# Reading a Helical Binder Against an Arginine-Rimmed Groove

A lone tryptophan stands at one end of this site, on a target helix studded with arginines. It offers a broad aromatic face, while its neighbours offer positive charge. Further along, the surface turns greasy, then charged again. What should a binder place against each part?

The target is a reverse transcriptase from Oedothorax gibbosus, possibly one domain of it; such enzymes copy RNA into DNA. The binder is an 88-residue minibinder. Every structure and every outcome here is computed from modelled complexes, not measured.

Target sequence: MKRHNGWENYLKSGCEQRGNTVHAEPLFDGPNGALKPDLVVYGRDQIAVIDVQVVNDQFPLKVGHGNKVSKYSVLKDKLKGLRTREPVFTSLTMNWRGAVCGASAEELLGLGLISRRDLKVLSVRCLEFGIEGWRVHRKMTSFSGRVMYDPG

Starting binder sequence: HRRRRRRRRDDSEDEEDDELFLKALENIFEDLIKEAGDNPKLKKEAAKLVNDQFKAIIEQFENFPGPDDDFPEDLKELKKSLMKRIEQ

Here is the predicted structure of the unmutated complex.
């Protein structure tokens, strides 16, 4: 998804600027086939596995966050022992209203991987894409109709 | 311009960033309001979008405040201003 790659790259760059080594879309062998988290962040003391997603505005952010955490938590044993602290599994889960999931924000802020400024940037960018997509769709289709539009 | 409050030494950059973010939000919704014009259905849609989007963002930054953070209050003021423009 094009916008997914933009959010992933934003987070990757921010993590690198904070002194972490970051692997994008590394491939792991999982119990039900290959697993490819969006980012694996190698900090000084801890590894963070992070998936990035923007969900529909009607979808519960907390559920989306939980699904990503559950999906990759099976990698715990593969990453165990590489740093002094246990690996953490989290997500950057957002919607098109510009909100970040509360658990996502708390975890990423607590890990020092994003700042409040990053939350503002992410919120505005998500909102811009959501509103701009809706505005363009309305101009290009019948006044009363909704046509399928994939913002990314 | 925002009035200064007691903050850490690097807070002036945060205030400048806040102004940029508020302006970006204002510009987005000003375009939406302009497109709605006098059409009652479109004005109603614009009002719903402003209400829903600002509610989500205000709540987010109320849950993750910075020191002496005025950003949630600035968002509330911008929301009020945009709602007034829609109703005109």

The tryptophan is the target's Trp134, with Arg135 and Arg138 beside it. Binder helices 1 and 2 cover most of the site, and the loop after helix 2 reaches the target's Gly102 to Leu109 stretch. The starting binder is the first reference; a variant replaces it only if predicted to be better.

## The loop contact and the Lys120 edge

Two changes come together: Asp52 to Pro in binder helix 2, and Phe64 to Trp in the loop. Asp52 only grazes the target's Arg97. Phe64 sits against the target's Gly102, Ala105, Glu106 and Leu109, and its backbone hydrogen-bonds to Arg116. I need a binder at least as good as the reference. Does this variant clear that bar?

Result: No, it is predicted to fall short, and the reference stays. Pro52 now meets Arg97, but Trp64 keeps only Ala105 and Leu109, and the backbone hydrogen bond is gone. The bulkier ring may fit less well here, though the pair leaves the blame unassigned.

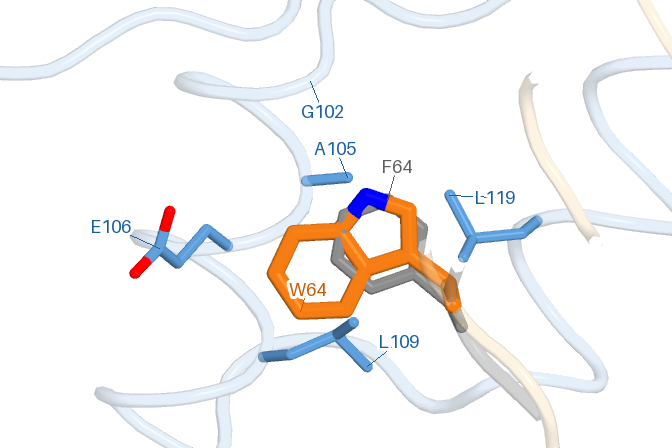
Phe64 to Trp in the binder, with the target's Gly102, Ala105, Glu106, Leu109 and Leu119; the old side chain is gray, the new one orange and the target blue. Throughout, dashed lines are the polar contacts of just the one model drawn; the text goes by what most predictions agree on, which may be fewer bonds.

Binder Phe61, on helix 2, covers the target's Leu119 and Lys120. What is the expected affinity change for the Phe61 to Trp variant?

Result: A decrease is predicted; the reference is kept. Trp61 holds both contacts and adds Arg116, but binder Gln60 loses its hydrogen bond to the target's Ser123. Perhaps the larger side chain disturbs its neighbours.

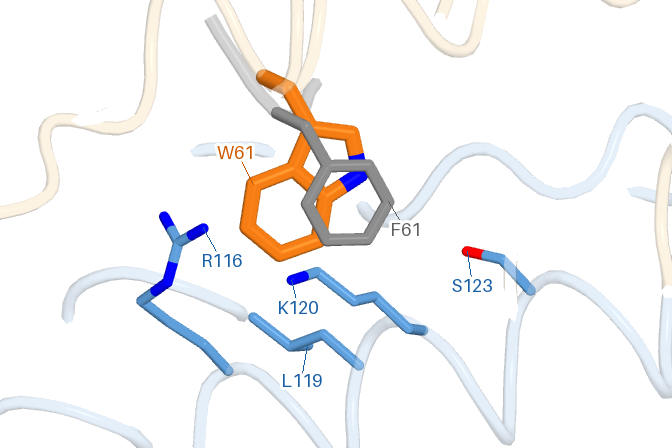
Phe61 to Trp in the binder, with the target's Arg116, Leu119, Lys120 and Ser123.

Binder Phe21, on helix 1, touches the target's Arg117, Lys120, Val121 and Val124. Does changing Phe21 to Met make the binder–target association less stable?

Result: No, predicted stability is about the same, so the reference does not change. Met21 gives up Arg117 but keeps the other three. Methionine is also long and nonpolar, which probably explains the tolerance.

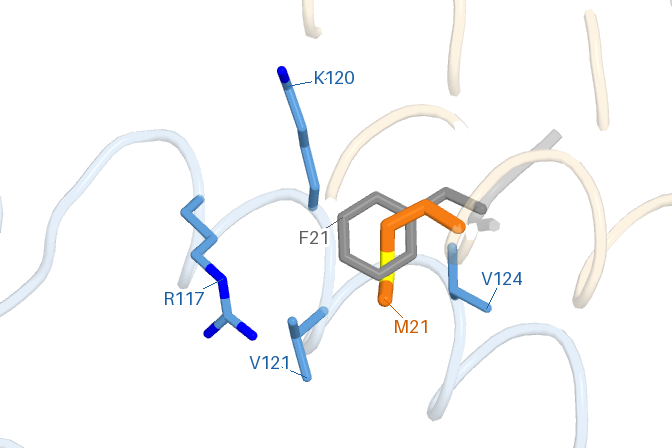
Phe21 to Met in the binder, with the target's Arg117, Lys120, Val121 and Val124.

## The arginine end and the Val100 turn

On binder helix 1, Ile28 rests on the target's Glu128 and Ile131, while Glu35 forms salt bridges with Arg135 and Arg138. The next variant changes Ile28 to Lys and Glu35 to Arg. Does it at least equal the reference?

Result: No, it is predicted to be worse and is set aside. Lys28 retains only Glu128, and Arg35 now faces the target's Arg135. Repulsion between positive charges is a likely cost, even though binder Asp31 picks up a salt bridge with Arg135. The share due to Lys28 is unknown.

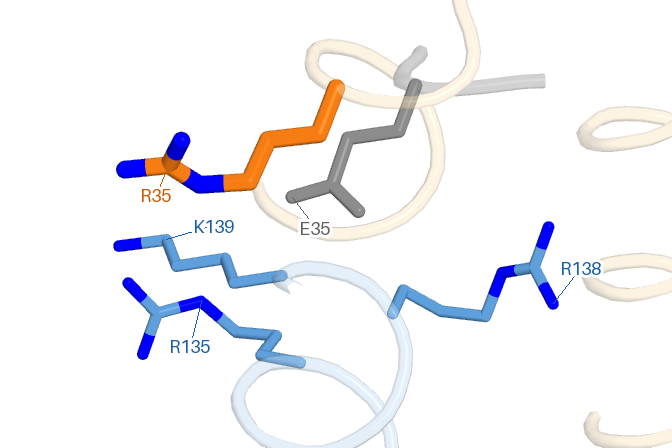
Glu35 to Arg in the binder, with the target's Arg135, Arg138 and Lys139.

Binder Ala56, on helix 2, makes only slight contact with the target's Arg97 and Ala99. What affinity change is expected for Ala56 to Ile?

Result: None to speak of, by prediction, and the reference stands. Ile56 makes fuller contact with both residues, yet the added nonpolar surface brings no predicted gain. The contacts do not say why.

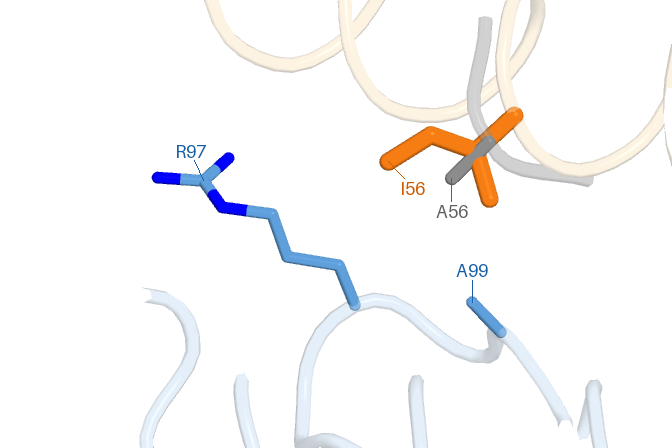
Ala56 to Ile in the binder, with the target's Arg97 and Ala99.

Glu35 returns, now changed alone, to Lys. In the reference it still bridges the target's Arg135 and Arg138. Does this change make the association less stable?

Result: Yes, the association is predicted to be less stable, and the reference remains. Lys35 sits near Arg135 with the same charge, and binder Asp31 again gains a salt bridge there without rescuing the design. With no second change involved, the loss points to the reversed charge at position 35.

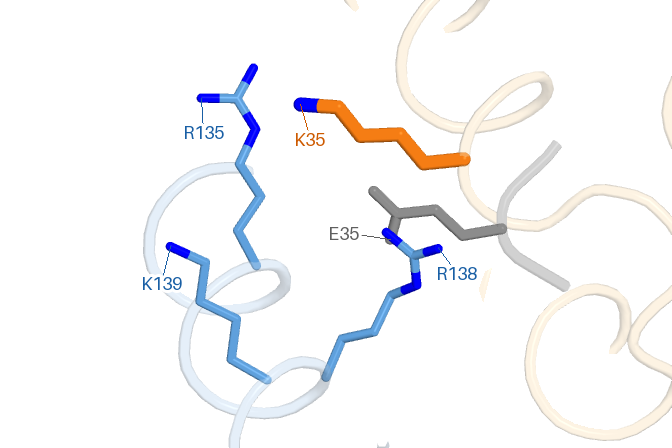
Glu35 to Lys in the binder, with the target's Arg135, Arg138 and Lys139.

Now Asp18 to Asn on binder helix 1 is paired with Gln60 to Ile on helix 2. Asp18 has a salt bridge with the target's Lys120. Gln60 touches Val100, hydrogen-bonds to its backbone, and hydrogen-bonds to Ser123. Is this variant at least as good as the reference?

Result: Yes, and it is predicted to surpass it. Both changes carry forward in the new reference. Asn18 hydrogen-bonds to Lys120, and Ile60 meets Val100 and Ala105, where a nonpolar side chain plausibly suits nonpolar neighbours. Binder Asp14 also gains salt bridges with Arg116 and Lys120. The pair cannot show which change matters more.

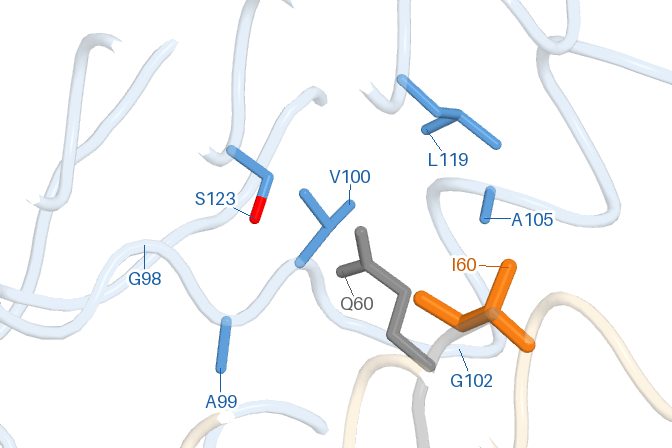
Gln60 to Ile in the binder, with the target's Gly98, Ala99, Val100, Gly102, Ala105, Leu119 and Ser123.

## The nonpolar face of helix 1

In the new reference, binder Phe21 touches the target's Lys120, Ser123 and Val124, and binder Phe29 covers Leu127. What affinity change is expected when Phe21 becomes Ile and Phe29 becomes Asn?

Result: A large decrease is predicted, so the reference holds. Ile21 still reaches Lys120, Val121 and Val124, but Asn29 has only marginal contact with Leu127 and Ile131. Losing a large aromatic side chain at 29 may be costly, although the two changes are not separated.

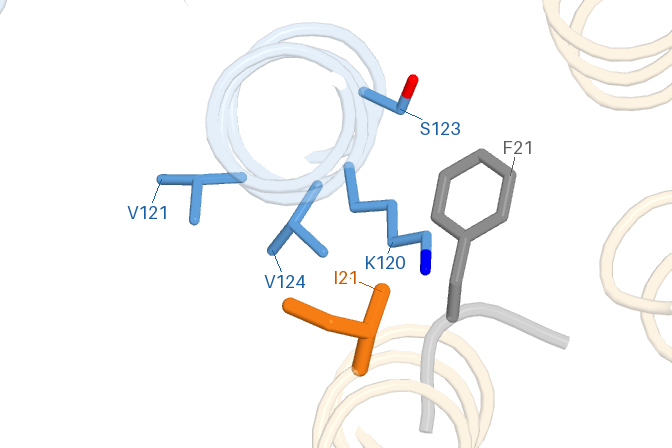
Phe21 to Ile in the binder, with the target's Lys120, Val121, Ser123 and Val124.

Binder Leu25, on helix 1, skims the target's Leu127; binder Lys48, on helix 2, has no steady target contact. Does changing Leu25 to Phe and Lys48 to Pro make the association less stable?

Result: Yes, less stable by prediction, and the reference is unchanged. Phe25 gains Ser123, Val124 and Leu127, so more contact does not mean a better design. Proline fits poorly inside a helix, which may contribute, but the variant does not isolate it.

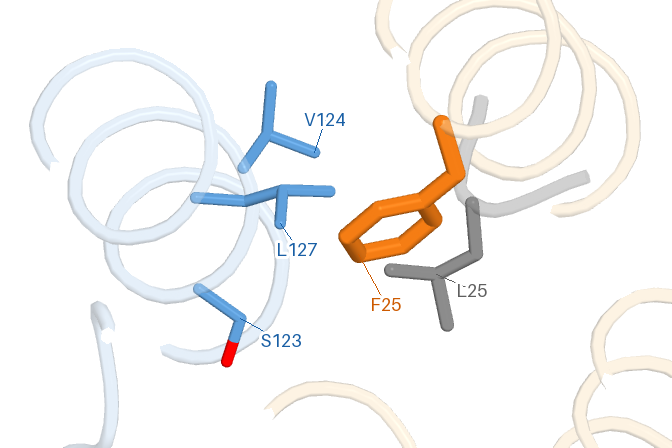
Leu25 to Phe in the binder, with the target's Ser123, Val124 and Leu127.

Leu25 changes again, to Ile, together with Phe64 to Lys in the loop. Phe64 now meets the target's Glu106 and Leu109, with its backbone hydrogen bond to Arg116 intact. Does the variant keep up with the reference?

Result: Yes, it is predicted to match it, but not to replace it. Ile25 reaches Val124 and Leu127. Lys64 has only faint contact with Arg116, and binder Asp14 loses both salt bridges. The contacts do not explain why so much loss costs so little.

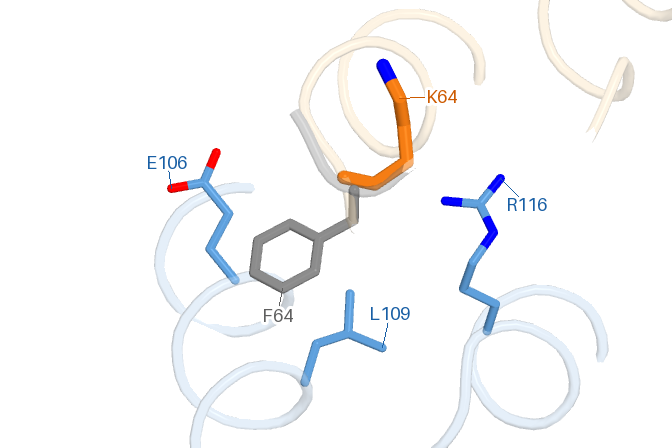
Phe64 to Lys in the binder, with the target's Glu106, Leu109 and Arg116.

## The middle of helix 2

Binder Gln53 lies over the target's Arg97 and Leu127. What is the expected affinity change for the Gln53 to Tyr variant?

Result: An increase is predicted, and Tyr53 joins the reference. It contacts Gly98 and Leu127 and hydrogen-bonds to Ser123. Tyrosine probably suits this spot by combining an aromatic ring with a polar group. This is a single change, so the gain belongs to it.

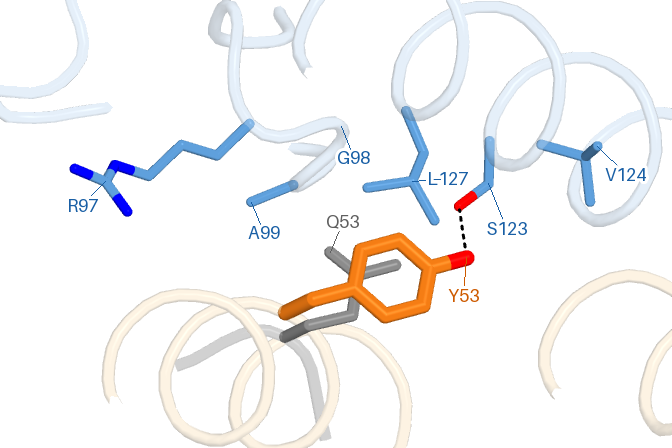
Gln53 to Tyr in the binder, with the target's Arg97, Gly98, Ala99, Ser123, Val124 and Leu127.

The next variant changes Tyr53 to Glu and Glu35 to Ser. Tyr53 has the contacts just described; Glu35 still bridges the target's Arg135 and Arg138. Is the association less stable?

Result: Yes, far less stable by prediction, and the reference is retained. Glu53 touches Arg97 and Leu127 but loses the hydrogen bond to Ser123, while Ser35 scarcely reaches Arg138. Serine has no charge to pair with the arginines, a likely part of the loss; the split between positions is unknown.

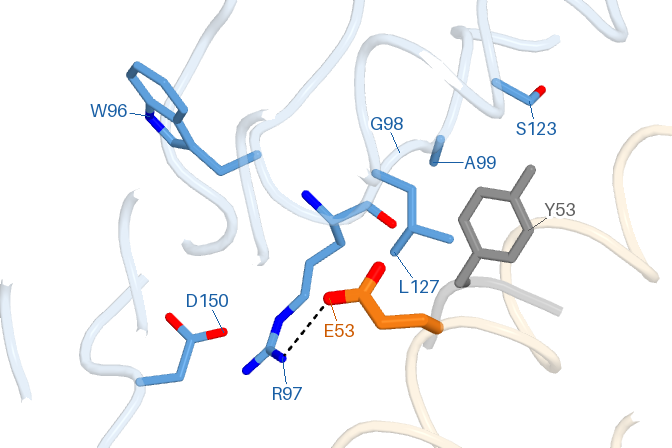
Tyr53 to Glu in the binder, with the target's Trp96, Arg97, Gly98, Ala99, Ser123, Leu127 and Asp150.

Two helix 2 changes follow: Leu49 to Phe and Phe61 to Tyr. Binder Leu49 has slight contact with the target's Arg97 and Ile131; Phe61 touches Arg116, Leu119 and Lys120. Does this variant meet the reference's standard?

Result: Yes, and it is predicted to exceed it, so both changes enter the reference. Phe49 spans Arg97, Leu127, Gly130, Ile131 and Trp134. Tyr61 keeps its contacts and adds a side-chain hydrogen bond to the backbone of Arg116. The larger ring at 49 plausibly helps, but the credit is shared.

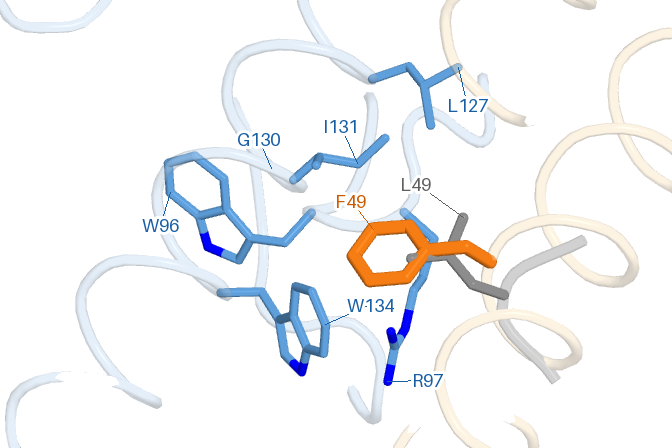
Leu49 to Phe in the binder, with the target's Trp96, Arg97, Leu127, Gly130, Ile131 and Trp134.

Suppose Phe49, with that broad contact, becomes Met, and binder Ala56, which touches the target's Ala99, also becomes Met. What affinity change is expected?

Result: A decrease is predicted; the reference stays. Met49 keeps Arg97, Ile131 and Trp134 but loses Leu127 and Gly130. Met56 adds Val100. Loss of the aromatic ring at 49 may outweigh that addition, though the changes are confounded.

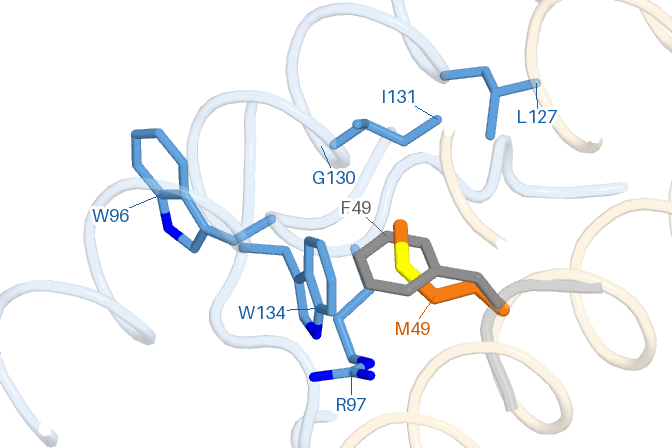
Phe49 to Met in the binder, with the target's Trp96, Arg97, Leu127, Gly130, Ile131 and Trp134.

Phe49 next becomes Ile while Tyr53 becomes Gln. Tyr53 is in contact with the target's Gly98, Ser123 and Leu127, including its hydrogen bond to Ser123. Does the pair weaken the association?

Result: Yes, it is predicted to be much less stable, and the reference survives. Ile49 retains only Trp134. Gln53 touches Leu127 and hydrogen-bonds to the backbone of Gly98 and Ala99. Two aromatic rings are lost at once, a likely cause that cannot be divided between them.

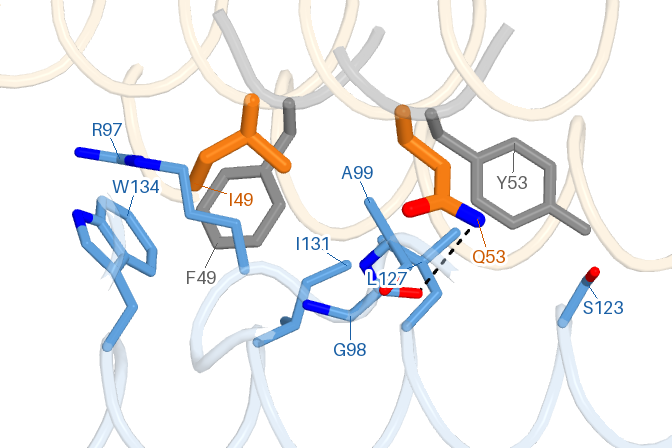
Tyr53 to Gln and Phe49 to Ile in the binder, with the target's Arg97, Gly98, Ala99, Ser123, Leu127, Ile131 and Trp134.

## Helix 1 and the loop together

Binder Ile28 now touches the target's Leu127 and Glu128. Phe64 meets Glu106, Leu109 and Gly110, with its backbone bonded to Arg116. With Ile28 to Leu and Phe64 to Ile, is the binder still as good as the reference?

Result: No, it is predicted to fall short and is not adopted. Leu28 keeps only Glu128, and Ile64 only Leu109; the backbone hydrogen bond disappears. The smaller side chain at 64 may cover too little, but Leu28 could also contribute.

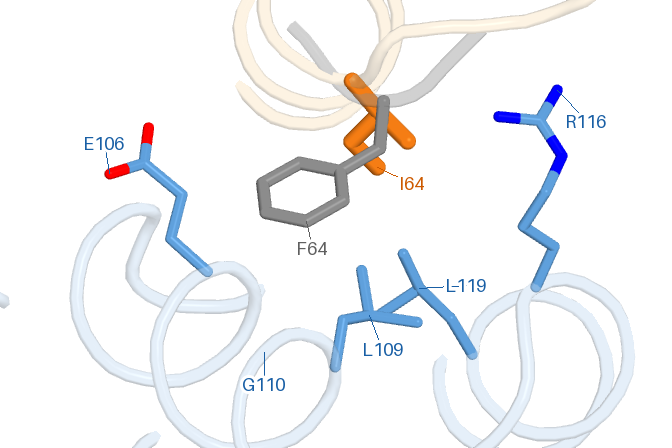
Phe64 to Ile in the binder, with the target's Glu106, Leu109, Gly110, Arg116 and Leu119.

Binder Leu25 lightly touches the target's Val124 and Leu127, and Phe29 covers Leu127. What is the expected affinity change when both become Ile?

Result: A large decrease is predicted, leaving the reference in place. Both isoleucines still contact Leu127, so direct contacts explain little. Ile29 is smaller than Phe and not aromatic, which may matter; binder Asp14 also loses its salt bridge with Arg116.

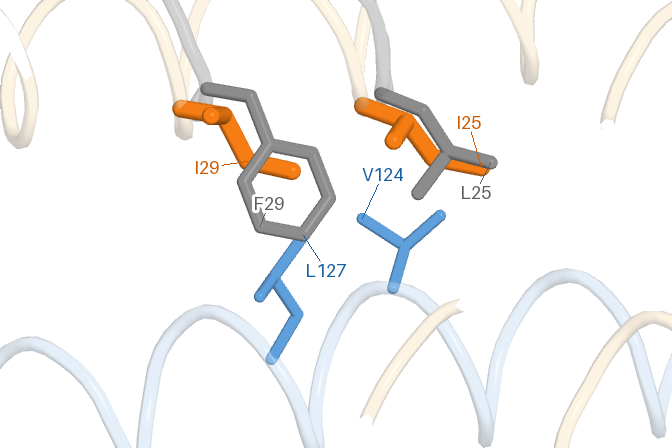
Leu25 to Ile and Phe29 to Ile in the binder, with the target's Val124 and Leu127.

Positions 28 and 64 change again, Ile28 to Val and Phe64 to Tyr, from the same contacts described for that earlier pair. Does this make the association less stable?

Result: No, predicted stability is about the same, and the reference is not replaced. Val28 keeps Leu127 and Glu128. Tyr64 loses Glu106 but retains the backbone hydrogen bond to Arg116, and its side chain hydrogen-bonds to the backbone of Leu109. Similar size and shape at both positions probably explain the near tie.

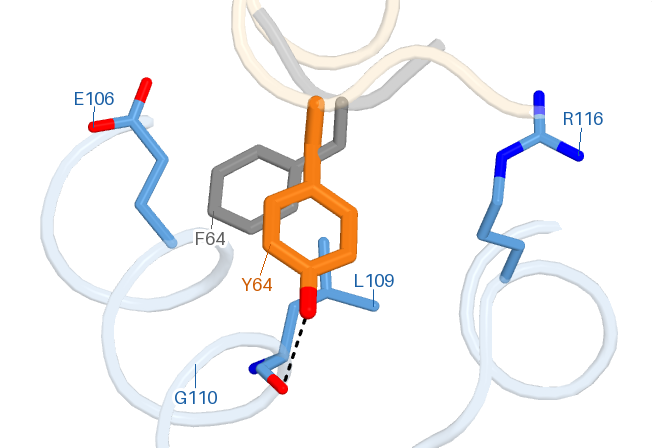
Phe64 to Tyr in the binder, with the target's Glu106, Leu109, Gly110 and Arg116.

## What this target wants from a binder

The overall best design carries Asn18, Phe49, Tyr53, Ile60 and Tyr61, and is predicted to be far better than the start.

Final binder sequence: HRRRRRRRRDDSEDEEDNELFLKALENIFEDLIKEAGDNPKLKKEAAKFVNDYFKAIIEIYENFPGPDDDFPEDLKELKKSLMKRIEQ

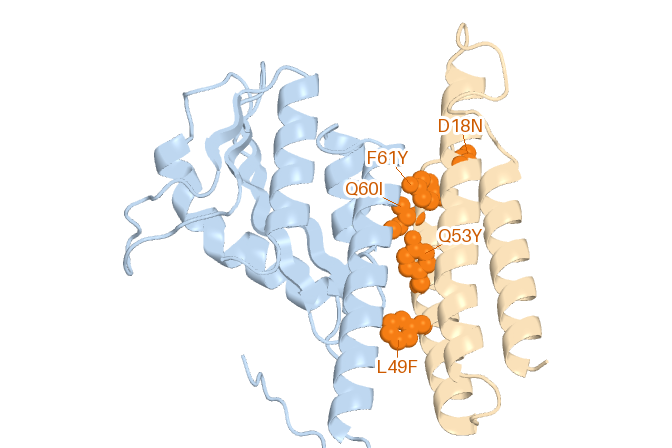
The whole final complex, target pale blue and binder pale orange, with side chains that differ from the start shown as orange spheres.

The predictions favor a negative side chain at binder position 35, facing the target's Arg135 and Arg138. Reversing its charge alone is unfavorable, and the paired changes agree. Position 53 favors Tyr, near the target's Gly98, Ser123 and Leu127; its arrival is a clean single-change gain.

Position 49 appears to want a large aromatic side chain beside the target's Trp134 and Ile131, though every test there has a partner. Ile60 suits the nonpolar patch around Val100 and Ala105, but it arrives with Asn18. At 61, Tyr belongs to an improved pair, whereas Trp alone is unfavorable.

On helix 1, keeping Phe29 looks prudent: both variants that replace it fare far worse, always with a second change. Position 21 tolerates Met, and 56 gains nothing from Ile. Position 64 stays ambiguous, since Lys and Tyr appear in near ties and Trp and Ile in losing pairs.

What to avoid, then, is positive charge facing the arginines and the loss of aromatic rings at 49 and 53. Proline within helix 2 also deserves caution, as both variants containing it do worse, though neither isolates it. Added contact alone is no guarantee of a better prediction.